Side-chain replacements in a nanobody against a response regulatory domain

An arginine stands out from a helix of the target, a response regulatory domain-containing protein from Alphaproteobacteria, at the edge of a patch rich in leucine and alanine. The binder is a nanobody, numbered sequentially along its chain. Every structure and binding outcome here comes from prediction, and none from measurement.

Target: MTVLGQTTESNTAPIATVLIVEDEALVREVTGIEFEEAGFRVVVAGDGTEALAKLAADASIDLLFTDISLPGGIDGWTIALRARALRPTLPVIYATGYSPDAIKLVPGARFYKKPYLPTTIIAAARELIAASGDVARTAAG

Starting nanobody: QVQLQESGGGLVQPGGSLRLSCAASGSIASMAATGWYRQPPGKQREWVATIFADGDTYYADSVKGRFAISRDNAKNTVYLQMNDLKPEDTAVYYCNAVRDRSRSWGQGTQVTVSS

Predicted complex (target, then binder):
């Protein structure tokens, strides 16, 4: 059998870019794959410092998905607060191991208790992206 | 749209110090954050440090304790004080300024750490 074919991907732009902040490397990779399969471009960070750096450099990030408990002294509450300082309308989804008191939520954010179904998170992400602005980024894609 | 111009780069021996400056054409006080990035020879651009409007600073692990970012709103200038320089710090250094969906970047200044 002659192998002459090339795999041709669809020439469609991603529906949005998500920043996934997760300190456990395997969970970060699996979550990233789930979002990529759902049509997102994925940017990852293993801690809060890396997350803030990428938010400051990359204007294309459309959504923050972050654990709350992270190593290194910067938690998901702080990441979201700083993300909204950079971009006031940025959609935010938190993941938590406990029911939060809701005291630190940025406006309009969603949160999900672990363990969560990836399909639930992705559905929330699509809703937030649709509501926040398909004007510049999806039109360009 | 703010324009940024870096200065202060040059050749320095290992263990030496340099101070980079990033002059802005407009108010940096109105920016949500300003920062420094670098591109080592043959490598991708990497983050160095960021200072937020409220004065909080964040650093890459590779420079923590050796570099200090600061700003002077009256002069519309952001600084990077680089101490205890190492050959690995050799790169083109870029500053940026952040507001909402806007990222402004300078043209870069070369820092070379070599004996």
């Amino acid at each position: 059998m002659t192998v002459l074919g090339q795999t041709t991907e669809s020439n469609t732009a991603p529906i949005a870019t998500v920043l996934i902040v997760e300190d456990e490397a395997l969970v970060r990779e699996v979550t990233g794959i789930e979002f990529e399969e759902a049509g997102f471009r994925v940017v990852v960070a293993g801690d809060g410092t890396e997350a803030l750096a990428k938010l400051a450099a990359d204007a294309s990030i459309d959504l923050l998905f972050t654990d709350i408990s992270l190593p290194g002294g910067i938690d998901g509450w702080t990441i979201a607060l700083r993300a909204r300082a950079l971009r006031p309308t940025l959609p935010v989804i938190y993941a938590t191991g406990y029911s939060p008191d809701a005291i630190k939520l940025v406006p309009g954010a969603r949160f999900y208790k672990k363990p969560y179904l990836p399909t639930t998170i992705i559905a929330a992400a699509r809703e937030l992206i649709a509501a926040s602005g398909d004007v510049a980024r999806t039109a360009a894609g | 749209q703010v324009q940024l111009q870096e200065s202060g780069g040059g050749l320095v021996q290992p263990g030496g110090s340099l101070r980079l400056s990033c002059a802005a054409s407009g108010s940096i006080a109105s920016m949500a954050a300003t920062g420094w990035y670098r591109q080592p020879p043959g490598k991708q651009r990497e983050w160095v440090a960021t200072i937020f409007a409220d004065g909080d600073t964040y650093y890459a692990d590779s420079v923590k304790g050796r570099f200090a970012i600061s700003r002077d709103n009256a002069k519309n200038t952001v600084y990077l004080q680089m101490n205890d320089l190492k050959p690995e710090d050799t790169a083109v250094y870029y500053c940026n300024a952040v507001r909402d969906r806007s990222r402004s970047w300078g043209q870069g200044t070369q820092v070379t750490v070599s004996s």

That arginine, Arg82, begins in salt bridges with the binder's Asp54 and Asp56, while framework Tyr37 and Trp47 cover the helix carrying target Ala53. Each step replaces binder residues in the parent, the best design so far.

The first step takes CDR3 Val98, which rests against target Ala56 and Leu86, to Tyr. Binding would probably be badly compromised. No reliable complex emerges; the ring may lack room in the loop as it stands.

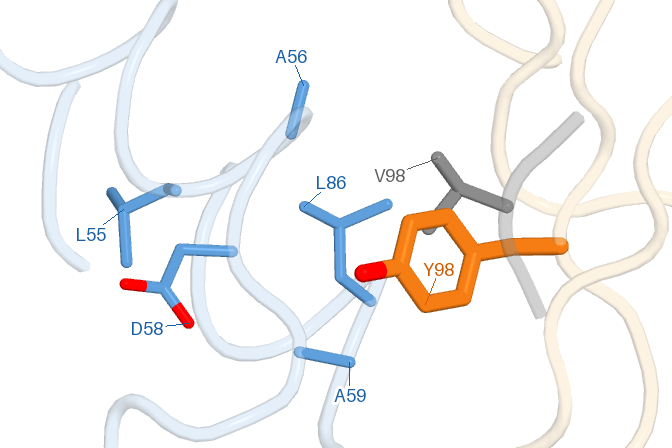
Val98 to Tyr near target Ala56, Ala59 and Leu86, with the old side chain gray, the new one orange and target residues blue. These views use one predicted model apiece and draw its polar contacts as dashes; the text goes by what most predictions agree on, which may be fewer bonds.

Next comes Ser102 to Thr, at a CDR3 position with no lasting target contact. The predicted outcome is a large loss of binding. The variant has no dependable placement, which the contacts do not explain.

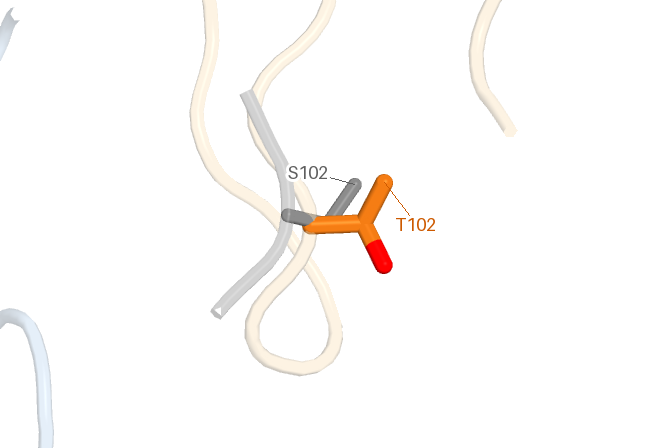
Ser102 to Thr, overlaid on the parent's pose, with no target residue near enough to draw.

Tyr58 to Val replaces a CDR2 ring lying against target Leu52 and Ile74. The predicted consequence for complex formation is a steep loss. Docking becomes uncertain, plausibly because valine cannot reach across this hydrophobic patch.

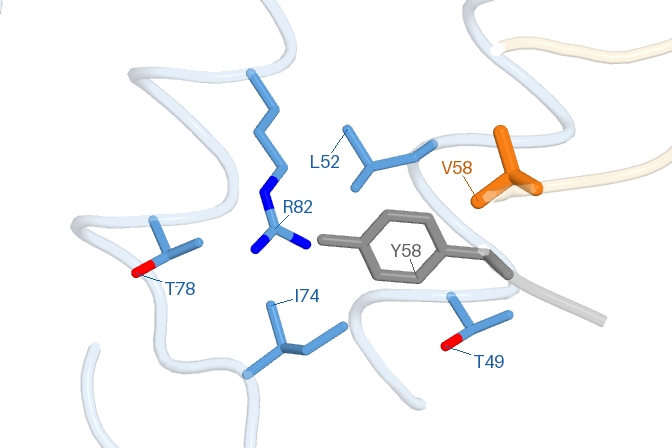
Tyr58 to Val beside target Leu52, Ile74, Thr78 and Arg82.

Arg103 to Asn alters a CDR3 residue that hydrogen-bonds to the target backbone at Leu55 and Ala56 and leans on Ala56 and Ala59. The variant is thought to be better able to bind. Asn103 bonds to the backbone of Ala57 instead, and a compact, neutral side chain may suit this helix end better. It becomes the parent.

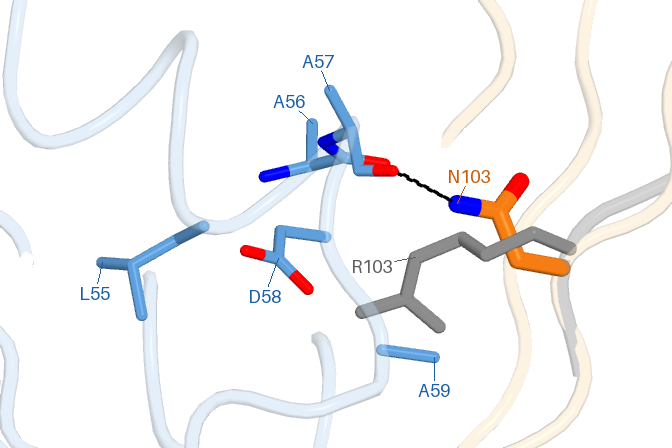
Arg103 to Asn along target Leu55 to Ala59.

Arg101 to Asn also falls in CDR3. This arginine now forms a salt bridge with target Asp62 and a hydrogen bond to the Ala59 backbone, despite the like charge of nearby Arg87. Binding would probably suffer severely. No trustworthy pose remains, suggesting that arginine's reach and charge outweigh the repulsion.

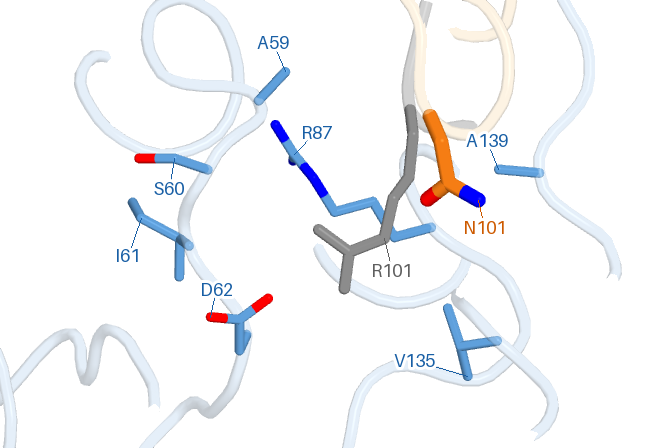
Arg101 to Asn near target Ala59, Asp62 and Arg87.

Asp54 to Glu lengthens a CDR2 acid paired with target Arg82. The computed outcome is a large loss of binding. The complex is poorly defined although the charge is kept, so the salt bridge or its loop may require the shorter side chain.

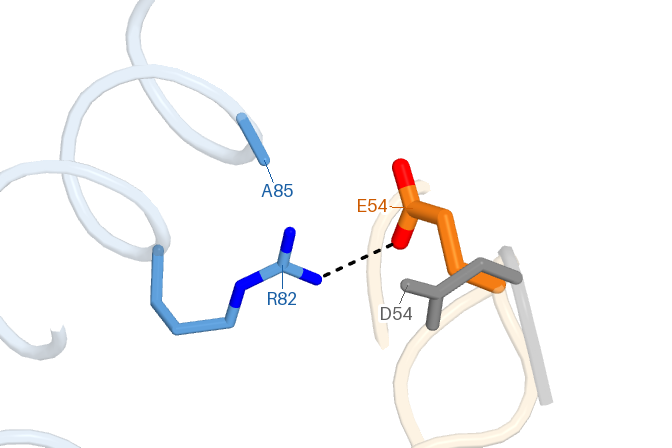
Asp54 to Glu beside target Arg82 and Ala85.

Asp100 to Gly strips the side chain from a CDR3 residue whose backbone hydrogen-bonds to that of target Leu86. For complex formation, the prediction is a gain. Gly100 only grazes Leu86 and Arg87, so new contacts do not account for it; the loop may benefit from added freedom. Gly100 is carried forward.

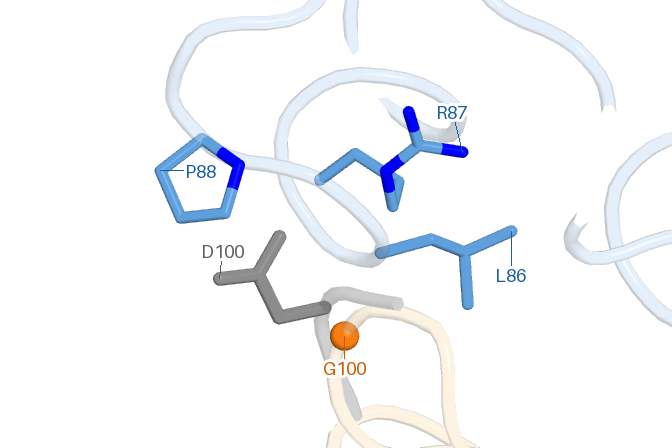
Asp100 to Gly near target Leu86, Arg87 and Pro88.

Phe52 to Gln replaces the CDR2 ring seated against target Arg82, Ala85 and Leu86. This is thought to leave the binder far less able to bind. It finds no convincing position, probably because a flexible amide covers this greasy helix face poorly.

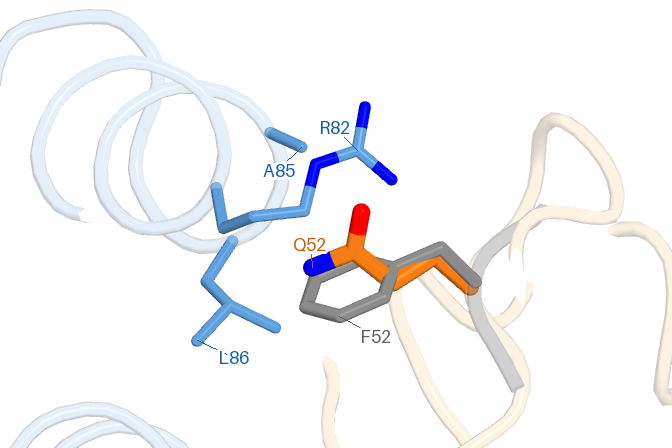
Phe52 to Gln, overlaid on the parent's pose, with target Arg82, Ala85 and Leu86.

Asp56 to Glu extends another CDR2 acid, by now only brushing target Arg82. Binding would probably be about the same. Glu56 lies against the arginine, apparently to little advantage, and the parent keeps Asp56.

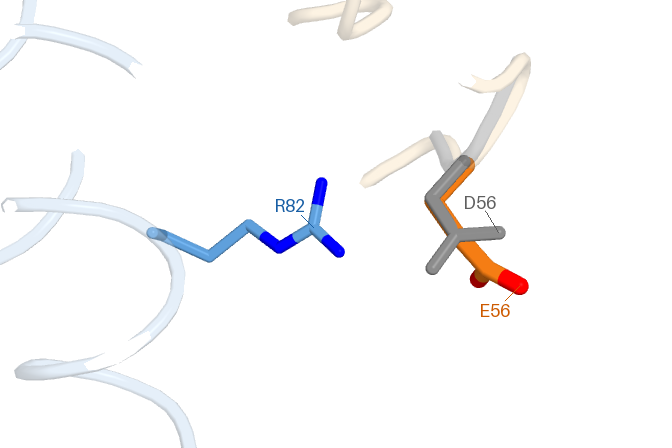
Asp56 to Glu beside target Arg82.

Ala33 to Leu enlarges a CDR1 residue in faint contact with target Leu86. The expected outcome is a large loss of binding. No clear docking results; leucine likely crowds a tight space.

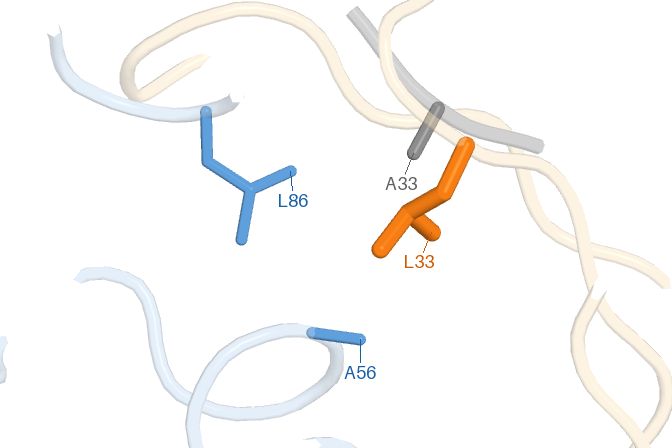
Ala33 to Leu near target Ala56 and Leu86.

Val98 to Tyr returns, now in a parent with Gly100 and Asn103, where the valine contacts target Leu86. The modelled consequence is a gain in binding. Tyr98 spans target Ala56, Ala59, Leu86 and Arg87. Binder Asn103 trades its hydrogen bond to Ala57 for one to Ala59, while Asn96 and Arg101 lose theirs to the target backbone. The earlier CDR3 replacements may have made room for the ring, though their separate roles are unresolved. Tyr98 joins the parent.

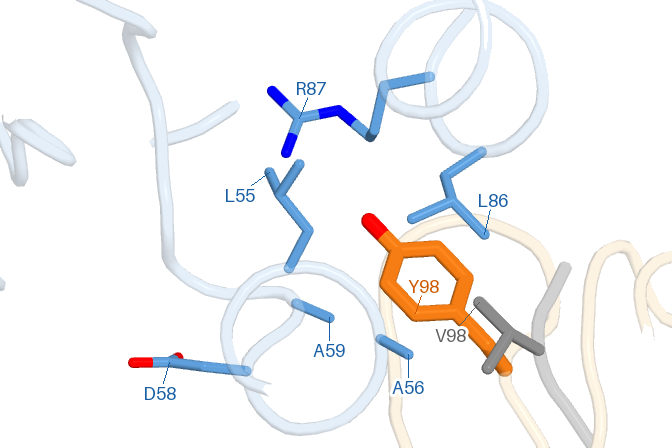
Val98 to Tyr among target Ala56, Ala59, Leu86 and Arg87.

Asn103 to Gly removes a side chain from a residue now bonding to the target backbone at Ala56, Asp58 and Ala59 and touching Ala57. The variant is thought to be much less able to bind. Its placement is unreliable, perhaps because glycine leaves the helix end uncovered or loosens the loop.

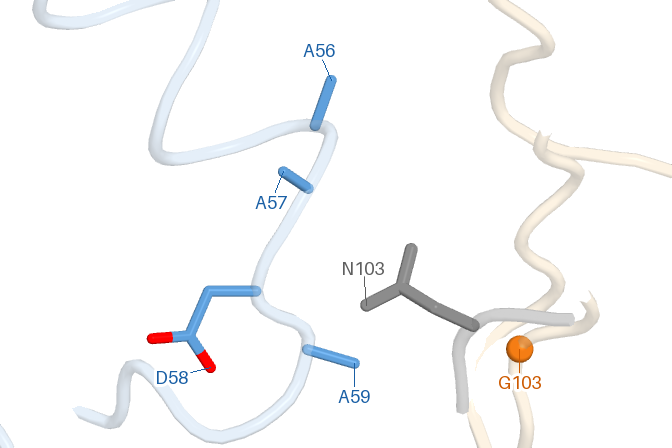
Asn103 to Gly, overlaid on the parent's pose, with target Ala56 to Ala59.

The next step pairs Tyr59 to Ile with Tyr98 to Phe. The binder's Tyr59, in CDR2, skims target Thr49, and Tyr98 spans Ala56, Ala59, Leu86 and Arg87. Binding would probably be greatly compromised. Ile59 makes no steady contact, while Phe98 keeps the same neighbours. Binder Asp56 and Tyr58 gain polar links to Arg82 and Asn96 regains its backbone bond, but Arg101 loses Asp62 and Asn103 loses Ala59. The broken salt bridge may matter, though neither replacement can be blamed alone.

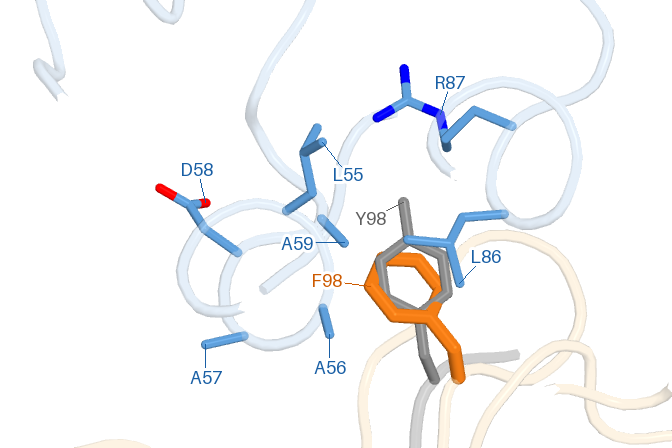
Tyr98 to Phe among target Ala56, Ala59, Leu86 and Arg87.

Ala32 to Ile adds bulk where CDR1 meets target Leu86. The predicted outcome is a large loss of binding. The complex cannot be placed with confidence, and the branched side chain may push Leu86 away.

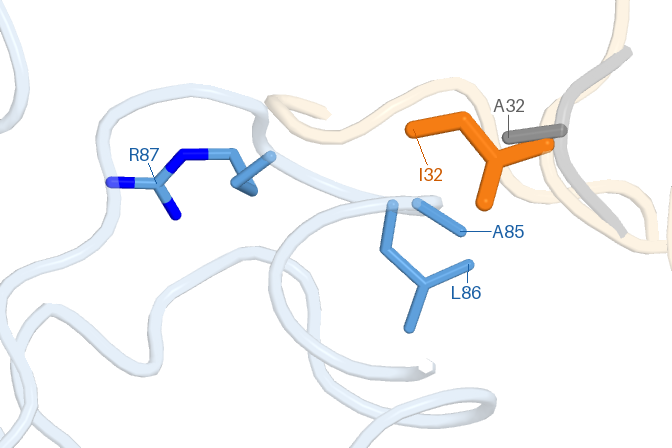
Ala32 to Ile, overlaid on the parent's pose, with target Ala85, Leu86 and Arg87.

Ser102 to Thr is then combined with Asn103 to Leu. The serine grazes target Ala59; the asparagine touches Ala57 and bonds to the backbone around it. The computed consequence for complex formation is a gain. Thr102 still only grazes Ala59, Leu103 gives up the hydrogen bonds but lies against Ala57, and binder Asn96 recovers its bond to Ala56. Moderate bulk at 103 may count for more than polarity, although the credit cannot be divided. Both are kept.

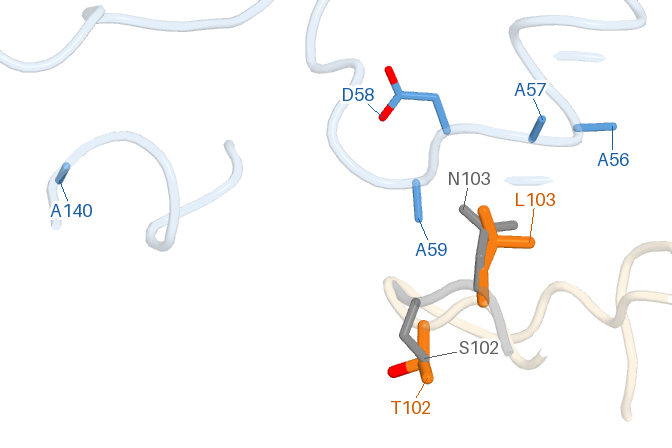
Ser102 to Thr and Asn103 to Leu near target Ala56 to Ala59.

This variant, with Tyr98, Gly100, Thr102 and Leu103, is the best overall. It is predicted to bind far better than the start, through a confidently modelled interface.

Final nanobody: QVQLQESGGGLVQPGGSLRLSCAASGSIASMAATGWYRQPPGKQREWVATIFADGDTYYADSVKGRFAISRDNAKNTVYLQMNDLKPEDTAVYYCNAYRGRTLSWGQGTQVTVSS

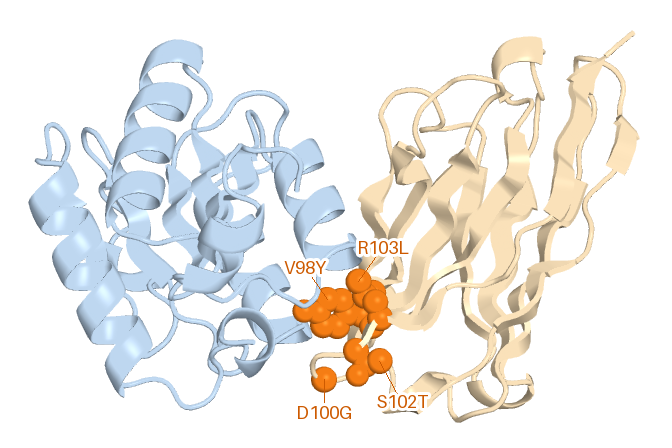
The final complex, target pale blue and binder pale orange, with side chains that differ from the start as orange spheres.

The predictions favor a binder that covers the target's helices with aromatic rings: Phe52 over Ala85 and Leu86, Tyr58 over Leu52 and Ile74, and Tyr98 between Ala56 and Leu86, the last only in the remodelled CDR3. Framework Tyr37 and Trp47, never varied, hold the Ala53 helix, and Asn96 bonds to the Ala56 backbone. Charge belongs at the edges, with the short Asp54 meeting target Arg82 and the long Arg101 reaching Asp62 and Asp134. Binder position 100 does well with glycine, 103 with a medium-sized neutral side chain, and 56 with either acid. The things to avoid are bulk at 32 and 33 beside Leu86, losing the rings at 52 or 58, lengthening Asp54, trading Arg101 for a short amide, and emptying position 103.